# Fitting a minibinder to the strands and loops of a phage repressor

A surface of strands and loops poses a double chemical problem. Its exposed backbone groups need new hydrogen-bond partners when they give up water, while its nonpolar side chains need a complementary shape to cover them. Here that surface belongs to a phage repressor from Gammaproteobacteria, possibly a single domain of it, and the binder has 93 residues.

Target sequence: MSTAETYPCPVPCGEMTYILRVIGDSMIDEYRPGDMIFVDPEVPACHGDDVIALMHDTGETTFKRLIEDGTQRYLKALNPNWPEPYIKINGNCSIIGTVIFSGKPRRYKIKA

Starting binder: RRVYVMADGIETEKIGADTLRLRFRDLADPDRIREVDVRISDLRPLGPAPDLYYVVVPDEENGIELGFFLFLLDAERREFRAIVVVPRPRRDR

Co-folded model of the target and the binder:
Amino acid sequence: MSTAETYPCPVPCGEMTYILRVIGDSMIDEYRPGDMIFVDPEVPACHGDDVIALMHDTGETTFKRLIEDGTQRYLKALNPNWPEPYIKINGNCSIIGTVIFSGKPRRYKIKA
Amino acid sequence: RRVYVMADGIETEKIGADTLRLRFRDLADPDRIREVDVRISDLRPLGPAPDLYYVVVPDEENGIELGFFLFLLDAERREFRAIVVVPRPRRDR
Repeated sequence: MSTAETYPCPVPCGEMTYILRVIGDSMIDEYRPGDMIFVDPEVPACHGDDVIALMHDTGETTFKRLIEDGTQRYLKALNPNWPEPYIKINGNCSIIGTVIFSGKPRRYKIKA
Repeated sequence: RRVYVMADGIETEKIGADTLRLRFRDLADPDRIREVDVRISDLRPLGPAPDLYYVVVPDEENGIELGFFLFLLDAERREFRAIVVVPRPRRDR
């Protein structure tokens, strides 16, 4: 794959680390659409980490913050206007990677 | 370490007792759909998630490796869904 898009990882990262582009605004204003996130599936997620989770009932992935409060864990959307910003974790999803770095590409709309 | 941007759109089909067929968009040509067959017996647990698995296969056409992450849907039926494909350069030491 000589034409595959790659970027150097600016922090130590595992061999299974991958990059996603943020789609949607559930994690605004910390992450904006088009931001790149480096996700390492081998890093255990802790309170305050941002994660990619697989929702078991739909098979869809979601990007959220892991919140631990006592024995209860939640997935939190950072957007203050997100409807139902907390999803209780109780066997309904699996964390499939932890964000270890993010960057904003500077190729943005430029006035001529 | 250079890290690849993930391609999306993976289909999984069980085509035998121990074989999954994975269909995905070619990373060099997104209009081209590629297939690889993987053995369920070659899947390995991935990370701390209990139902997450991976397998790495060579991609001889592009001189790289492909890492697939799979979610276990049904342990008794051995049903999986591929959810991520990560291209990996071949490692030289």

All structures and binding outcomes here are computed predictions rather than experimental measurements. Each variant is built on the best design so far and compared with it, and only improvements carry forward.

## The binder's first strand and the loop after it

Isoleucine in place of Tyr4, computed against the starting design, is negative for binding. Neither version settles into a reliable position on the target, so contacts cannot explain this first-strand result. Tyrosine stays.

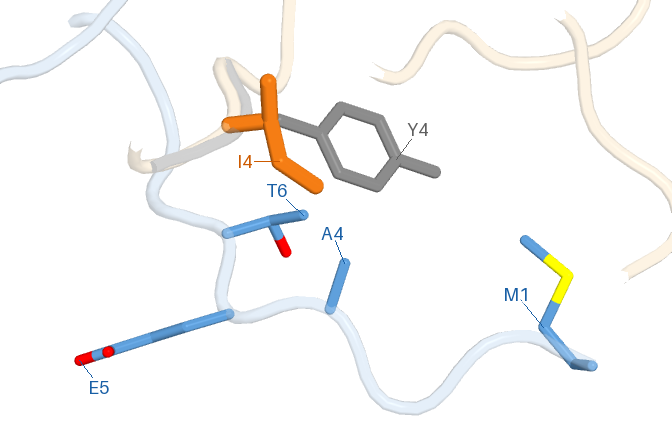
Isoleucine (orange) in place of Tyr4 (gray), with target Met1, Ala4, Glu5 and Thr6 (blue). Dashes in these pictures mark polar contacts in a single prediction; a bond that most other predictions lack is treated as absent in the text.

The predicted verdict on alanine in place of Met6 is greatly improved binding. Where the methionine version has no dependable placement, this loop alanine rests against target Tyr18 and makes a main-chain hydrogen bond with target Ile19. A methyl group probably lets the backbones approach more closely than a long side chain does. Ala6 carries forward.

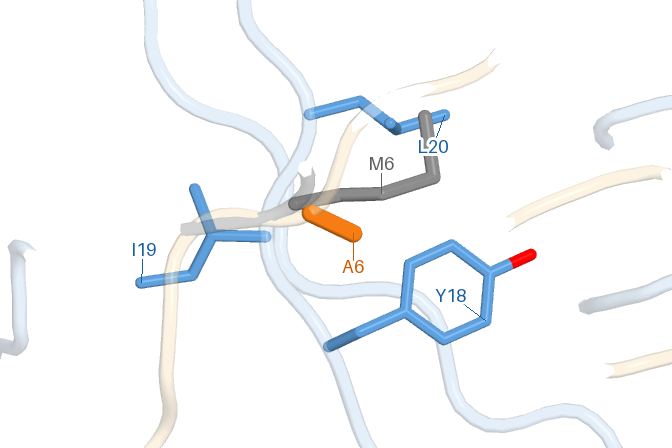
Alanine in place of Met6, with target Tyr18, Ile19 and Leu20.

With phenylalanine in place of Val3, the binder is expected to bind less readily. Valine sits among target Thr17, Tyr18, Ile19 and Phe38, its backbone bonded to target Thr6 and Tyr7. Phenylalanine reaches target Cys9 and Cys13 but gives up Tyr18, Phe38 and the Thr6 bond, while binder Arg1 loses target Cys13 and Gly14. The ring may be displacing its neighbor.

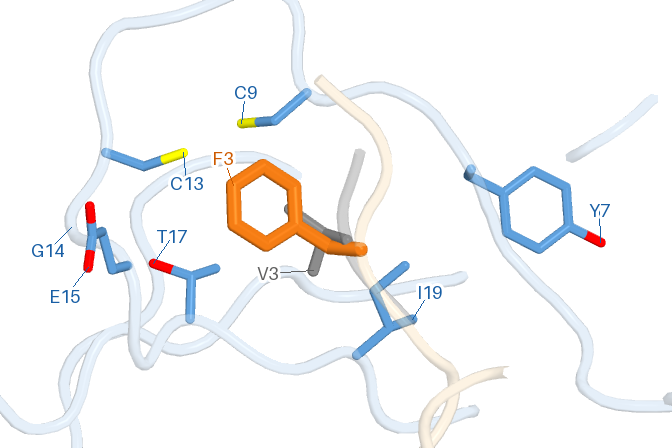
Phenylalanine in place of Val3, with target Tyr7, Cys9, Cys13, Thr17 and Ile19.

If we introduce alanine in place of Arg2 and leucine in place of Val3, we see much looser predicted binding. Alanine only grazes the target, losing arginine's bond to the Thr6 backbone and its contact with Tyr7. Leucine, like phenylalanine, trades target Tyr18 for Cys9 and Cys13, and binder Arg1 again lets go of target Cys13 and Gly14. Either replacement could contribute.

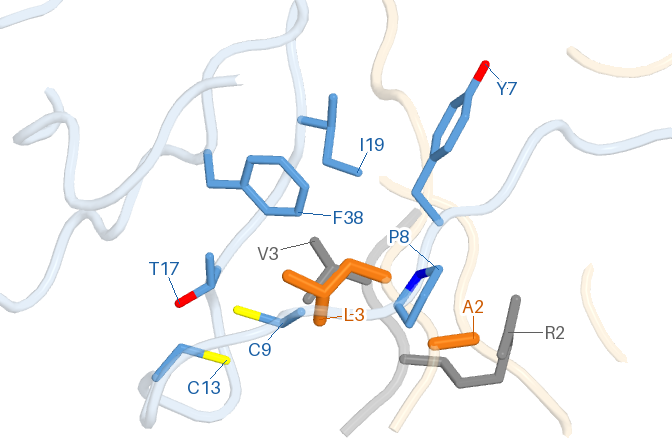
Alanine in place of Arg2 and leucine in place of Val3, with target Tyr7, Pro8, Cys9 and Cys13.

Leucine in place of Arg2 with tryptophan in place of Ala6 computes as strongly negative for binding. Leucine exchanges target Thr6 and Tyr7 for Pro8. Tryptophan retains alanine's contacts and adds target Leu20, Thr61 and Ile96, but binder Val3 loses its bond to target Thr6. Accommodating the indole may disturb the strand, although the pair leaves the cause unresolved.

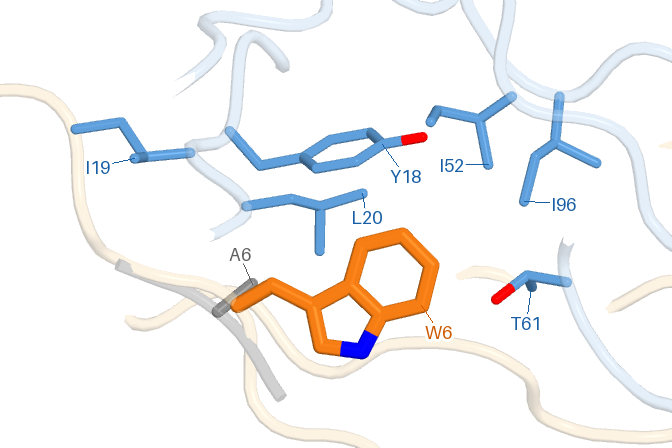
Tryptophan in place of Ala6, with target Tyr18, Ile19, Leu20, Thr61 and Ile96.

## Around target Tyr18 and Ile19, and out to the rim

For tryptophan in place of Pro48 and arginine in place of Val84, the modelled verdict is essentially unchanged binding. Tryptophan keeps proline's contact with target Pro44 but loses Glu42, while arginine keeps valine's contact with target Tyr18 and adds Leu20. Both sites may have room for bulk, or their effects may cancel. Neither replacement is kept.

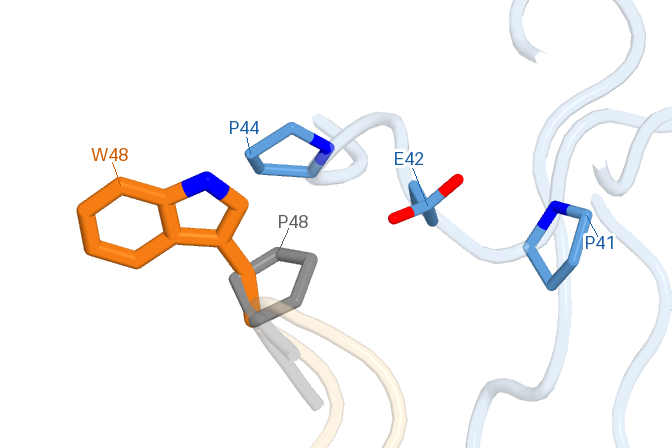
Tryptophan in place of Pro48, with target Pro41, Glu42 and Pro44.

Given asparagine in place of Val3, the binder is predicted to engage the target far less readily. Asparagine adds a hydrogen bond to the target Tyr7 backbone but loses Tyr18 and the Thr6 bond, and binder Arg1 loses its main-chain pairing with target Cys9. Burying an amide beside target Ile19 and Phe38 probably costs more than the new bond repays.

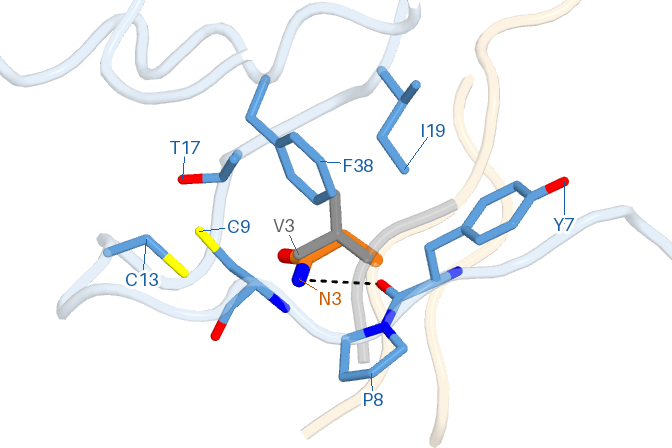
Asparagine in place of Val3, with target Tyr7, Thr17, Ile19 and Phe38.

If we put histidine in place of Ile64, predicted binding holds steady. Neither side chain makes a lasting target contact from this sixth-strand position, which plausibly explains why the added polarity matters so little. Isoleucine stays.

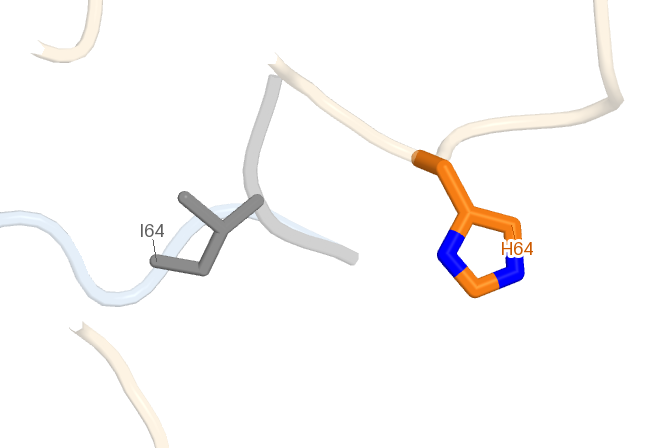
Histidine in place of Ile64, with the earlier binder overlaid on the new pose and no target residue near enough to draw.

Computed against the best design so far, arginine in place of Ala6 is strongly negative for binding. The main-chain bond to target Ile19 survives, but alanine's packing against target Tyr18 disappears. Binder Leu70 also loses Tyr18, and binder Val3 its bond to target Thr6. Together with methionine and tryptophan, this suggests that position 6 has little room for a large side chain.

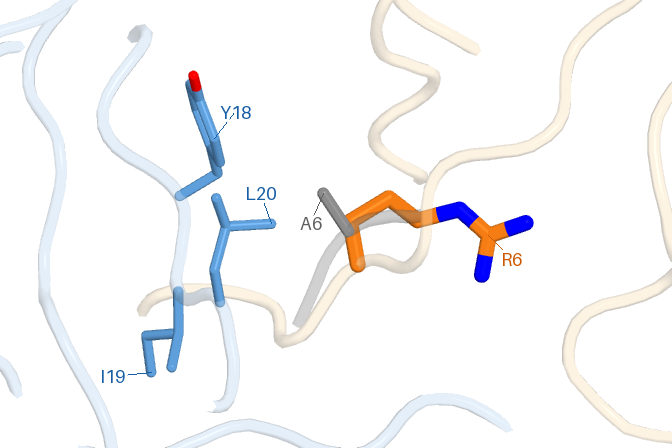
Arginine in place of Ala6, with target Tyr18, Ile19 and Leu20.

## The sheet facing target Leu54 and Ile96

The computed verdict on arginines in place of Leu52 and Phe68 is little change in binding. Position 52 swaps packing against target Ile96 for a hydrogen bond to the Ile95 backbone. Position 68 still touches target Met16, perhaps because arginine's aliphatic stem substitutes for the ring. Elsewhere, binder Leu72 gains target Ile96 while binder Pro48 loses its contacts. The pair is not kept.

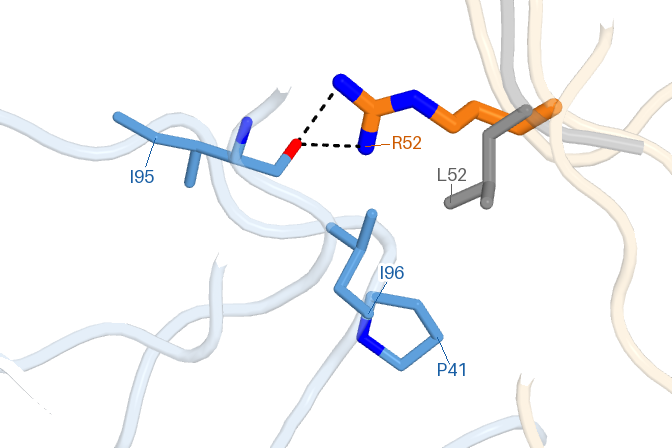
Arginine in place of Leu52, with target Pro41, Ile95 and Ile96.

With valine in place of Phe71, the binder is expected to bind more readily. Phenylalanine has no persistent target contact, whereas valine lies against target Leu54. Nearby, binder Phe69 takes over from Phe68 against target Met16. Valine favors strands, and its compact shape may let the sheet seat better. Val71 joins Ala6 in the best design so far.

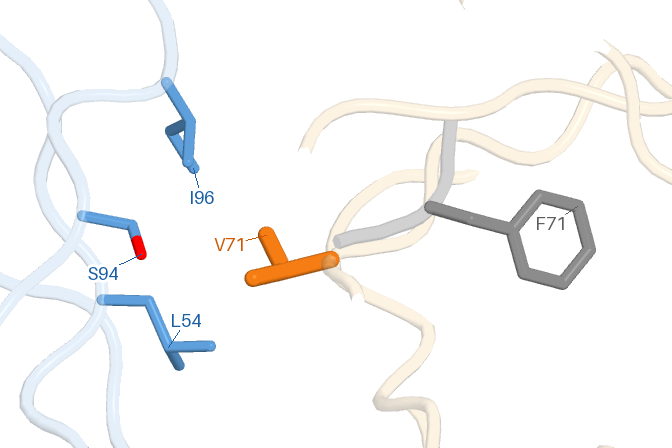
Valine in place of Phe71, with target Leu54, Ser94 and Ile96.

## Loops and edges of the interface

If we introduce glutamate in place of Ala7, modelled binding stays level. Alanine only brushes target Leu20, and glutamate finds no regular partner, so its charge probably remains in water. Ala7 is retained.

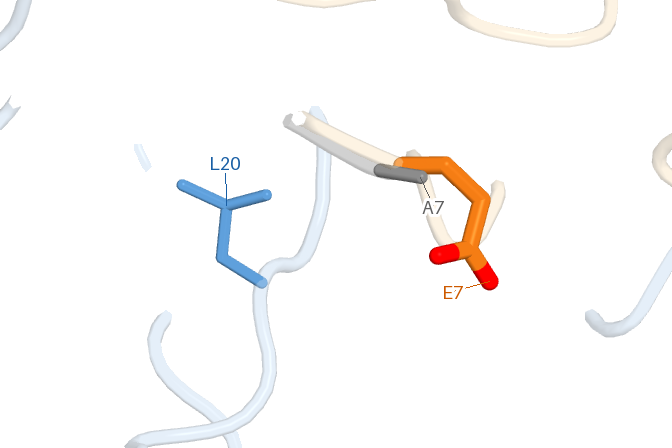
Glutamate in place of Ala7, with target Leu20.

Leucine in place of Arg2 with glycine in place of Pro48 computes as flat for binding. Leucine exchanges the hydrogen bond and packing at target Thr6 for contact with Pro8, and glycine gives up target Glu42 and Pro44. The pair is not kept, but its tolerance suggests that Trp6 is the main liability in the earlier Leu2 variant.

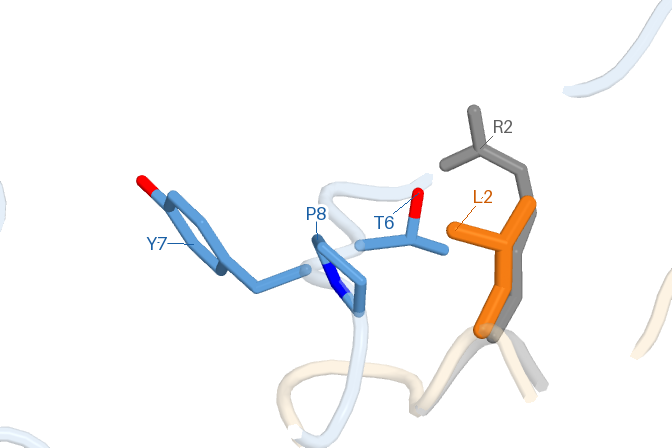
Leucine in place of Arg2, with target Thr6, Tyr7 and Pro8.

The predicted verdict on histidine in place of Arg91 is unchanged binding. Neither loop residue consistently reaches the target. The hydrogen bond to target Thr6 passes from binder Arg2 to the backbone of binder Val3, apparently without consequence, and Arg91 stays.

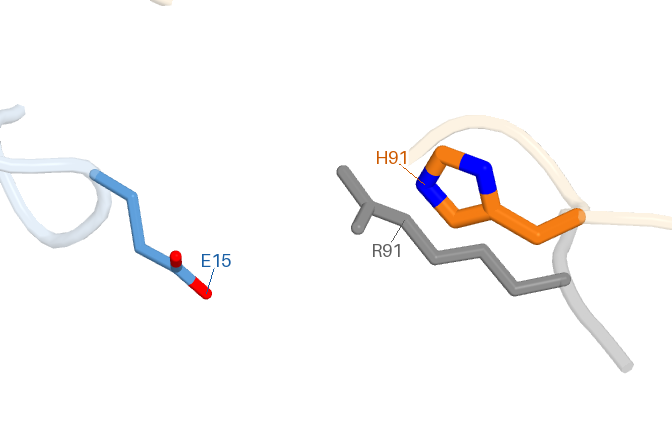
Histidine in place of Arg91, with target Glu15.

## The nonpolar face from target Met16 to Ile96

With histidine in place of Phe69 and valine in place of Ile83, the binder is predicted to bind more readily. Histidine holds target Met16 and Tyr18 but releases Pro41, while valine holds target Leu54 and Ile96 but releases Thr61. The bond to target Thr6 shifts from binder Arg2 to Val3. Smaller side chains may ease the fit, but the contacts do not clearly explain the gain, and neither replacement is tested alone. Both carry forward.

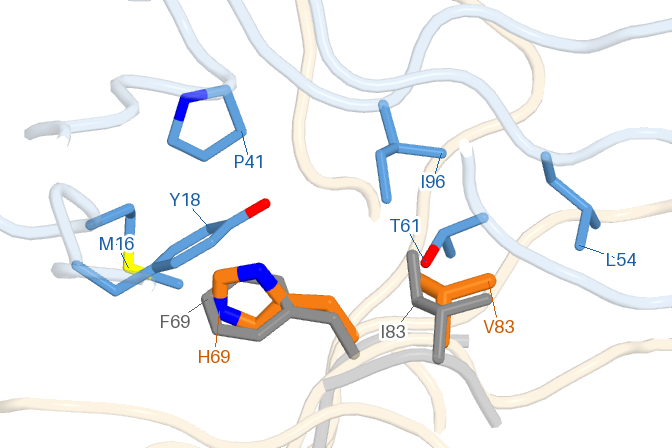
Histidine in place of Phe69 and valine in place of Ile83, with target Met16, Tyr18, Leu54 and Ile96.

If we introduce serine in place of Val3 and tryptophan in place of Val83, we see looser modelled binding. Serine preserves valine's backbone bonds but loses target Tyr18. Tryptophan adds target Tyr18, Leu20, Ile52 and Thr61, yet binder Val71 loses target Leu54 and Ser94, and binder Asp8 its bond to target Thr61. The indole may prop the surfaces apart, serine may suit its nonpolar surroundings poorly, or both.

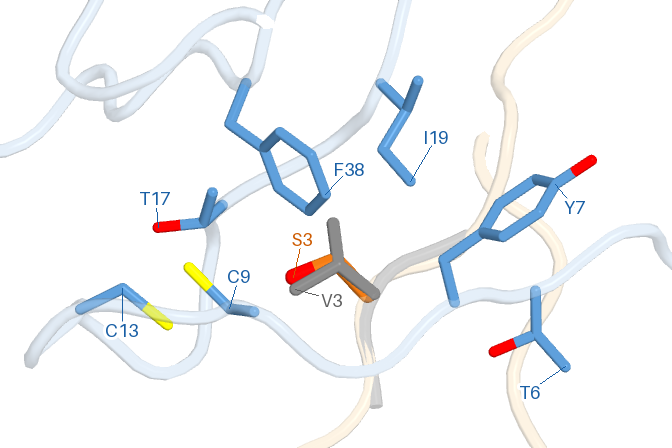
Serine in place of Val3, with target Thr6, Tyr7, Thr17, Ile19 and Phe38.

## Along the target's amino terminus

Computed against the best design so far, leucine in place of Ala28 is flat for binding. Alanine has no stable target contact, while leucine reaches target Ser2 and Thr3. These small polar residues probably offer it little nonpolar surface to bury. Alanine stays.

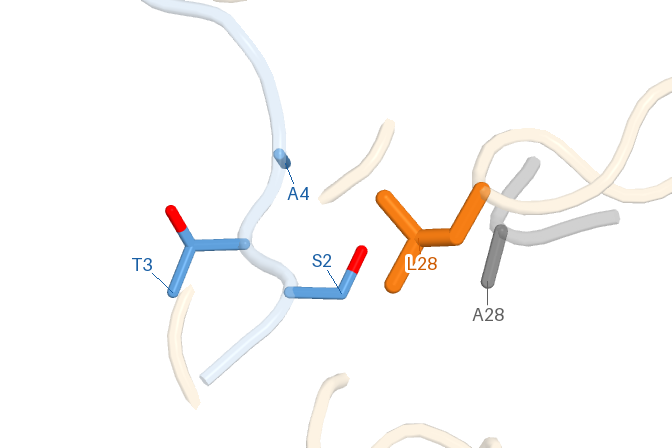
Leucine in place of Ala28, with target Ser2, Thr3 and Ala4.

For proline in place of Arg2, the verdict is about the same predicted binding. Proline leans on target Thr6, giving up arginine's hydrogen bond there and its contact with target Tyr7. Binder Arg1 also loses its bonds to target Cys9 and Cys13. The contacts do not explain this tolerance, which cautions against blaming the Val3 outcomes on Arg1 alone. Arg2 stays.

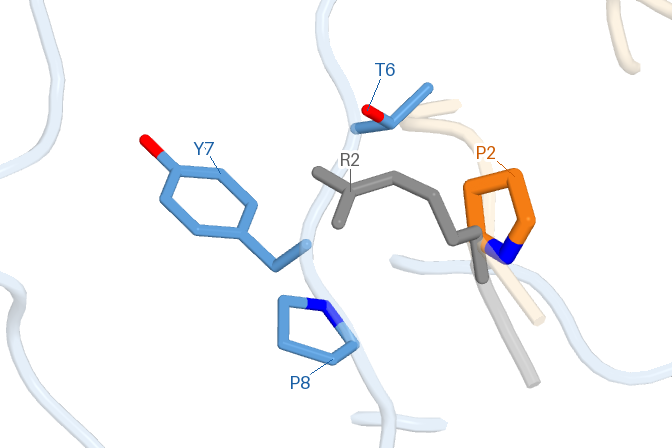
Proline in place of Arg2, with target Thr6, Tyr7 and Pro8.

With leucine in place of Asn62, the binder is expected to bind much as before. Both loop residues merely skim target Met1, so exchanging an amide for a hydrocarbon probably alters little at the interface. The replacement is not kept.

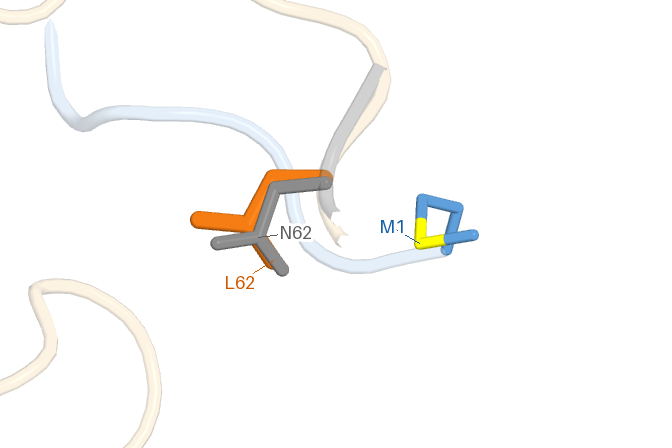
Leucine in place of Asn62, with target Met1.

## The whole interface

The best design overall carries Ala6, His69, Val71 and Val83. Its predicted binding is far better than that of the starting design, and its interface is modelled with confidence.

Final binder: RRVYVAADGIETEKIGADTLRLRFRDLADPDRIREVDVRISDLRPLGPAPDLYYVVVPDEENGIELGFHLVLLDAERREFRAVVVVPRPRRDR

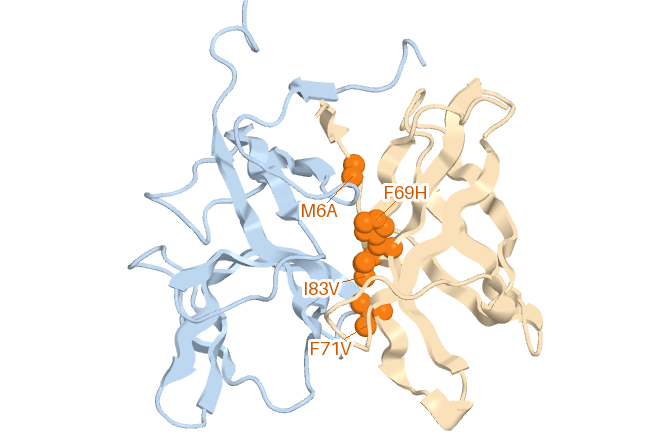
The final complex, with the target pale blue, the binder pale orange and side chains that differ from the start as orange spheres.

The predictions favor a binder whose first six residues pair backbone to backbone with target Glu5, Tyr7, Cys9 and Ile19. At binder position 3 they prefer compact, branched, nonpolar valine, nestled among target Thr17, Tyr18, Ile19 and Phe38. Every variant with a larger or polar residue there fares worse. At position 6 they prefer small alanine against target Tyr18, and disfavor methionine, arginine and probably tryptophan.

Across the binder's sheet, they favor modest side chains: valine at 71 against target Leu54 and, as a pair, histidine at 69 against target Met16 and Tyr18 with valine at 83 against target Leu54 and Ile96. Binder positions 2, 7, 28, 48, 62, 64 and 91 appear more forgiving, though no replacement tried there improves predicted binding. The main thing to avoid is extra bulk at positions 3, 6, 71 and perhaps 83, since a side chain can touch more of this target while the design as a whole is predicted to bind less well.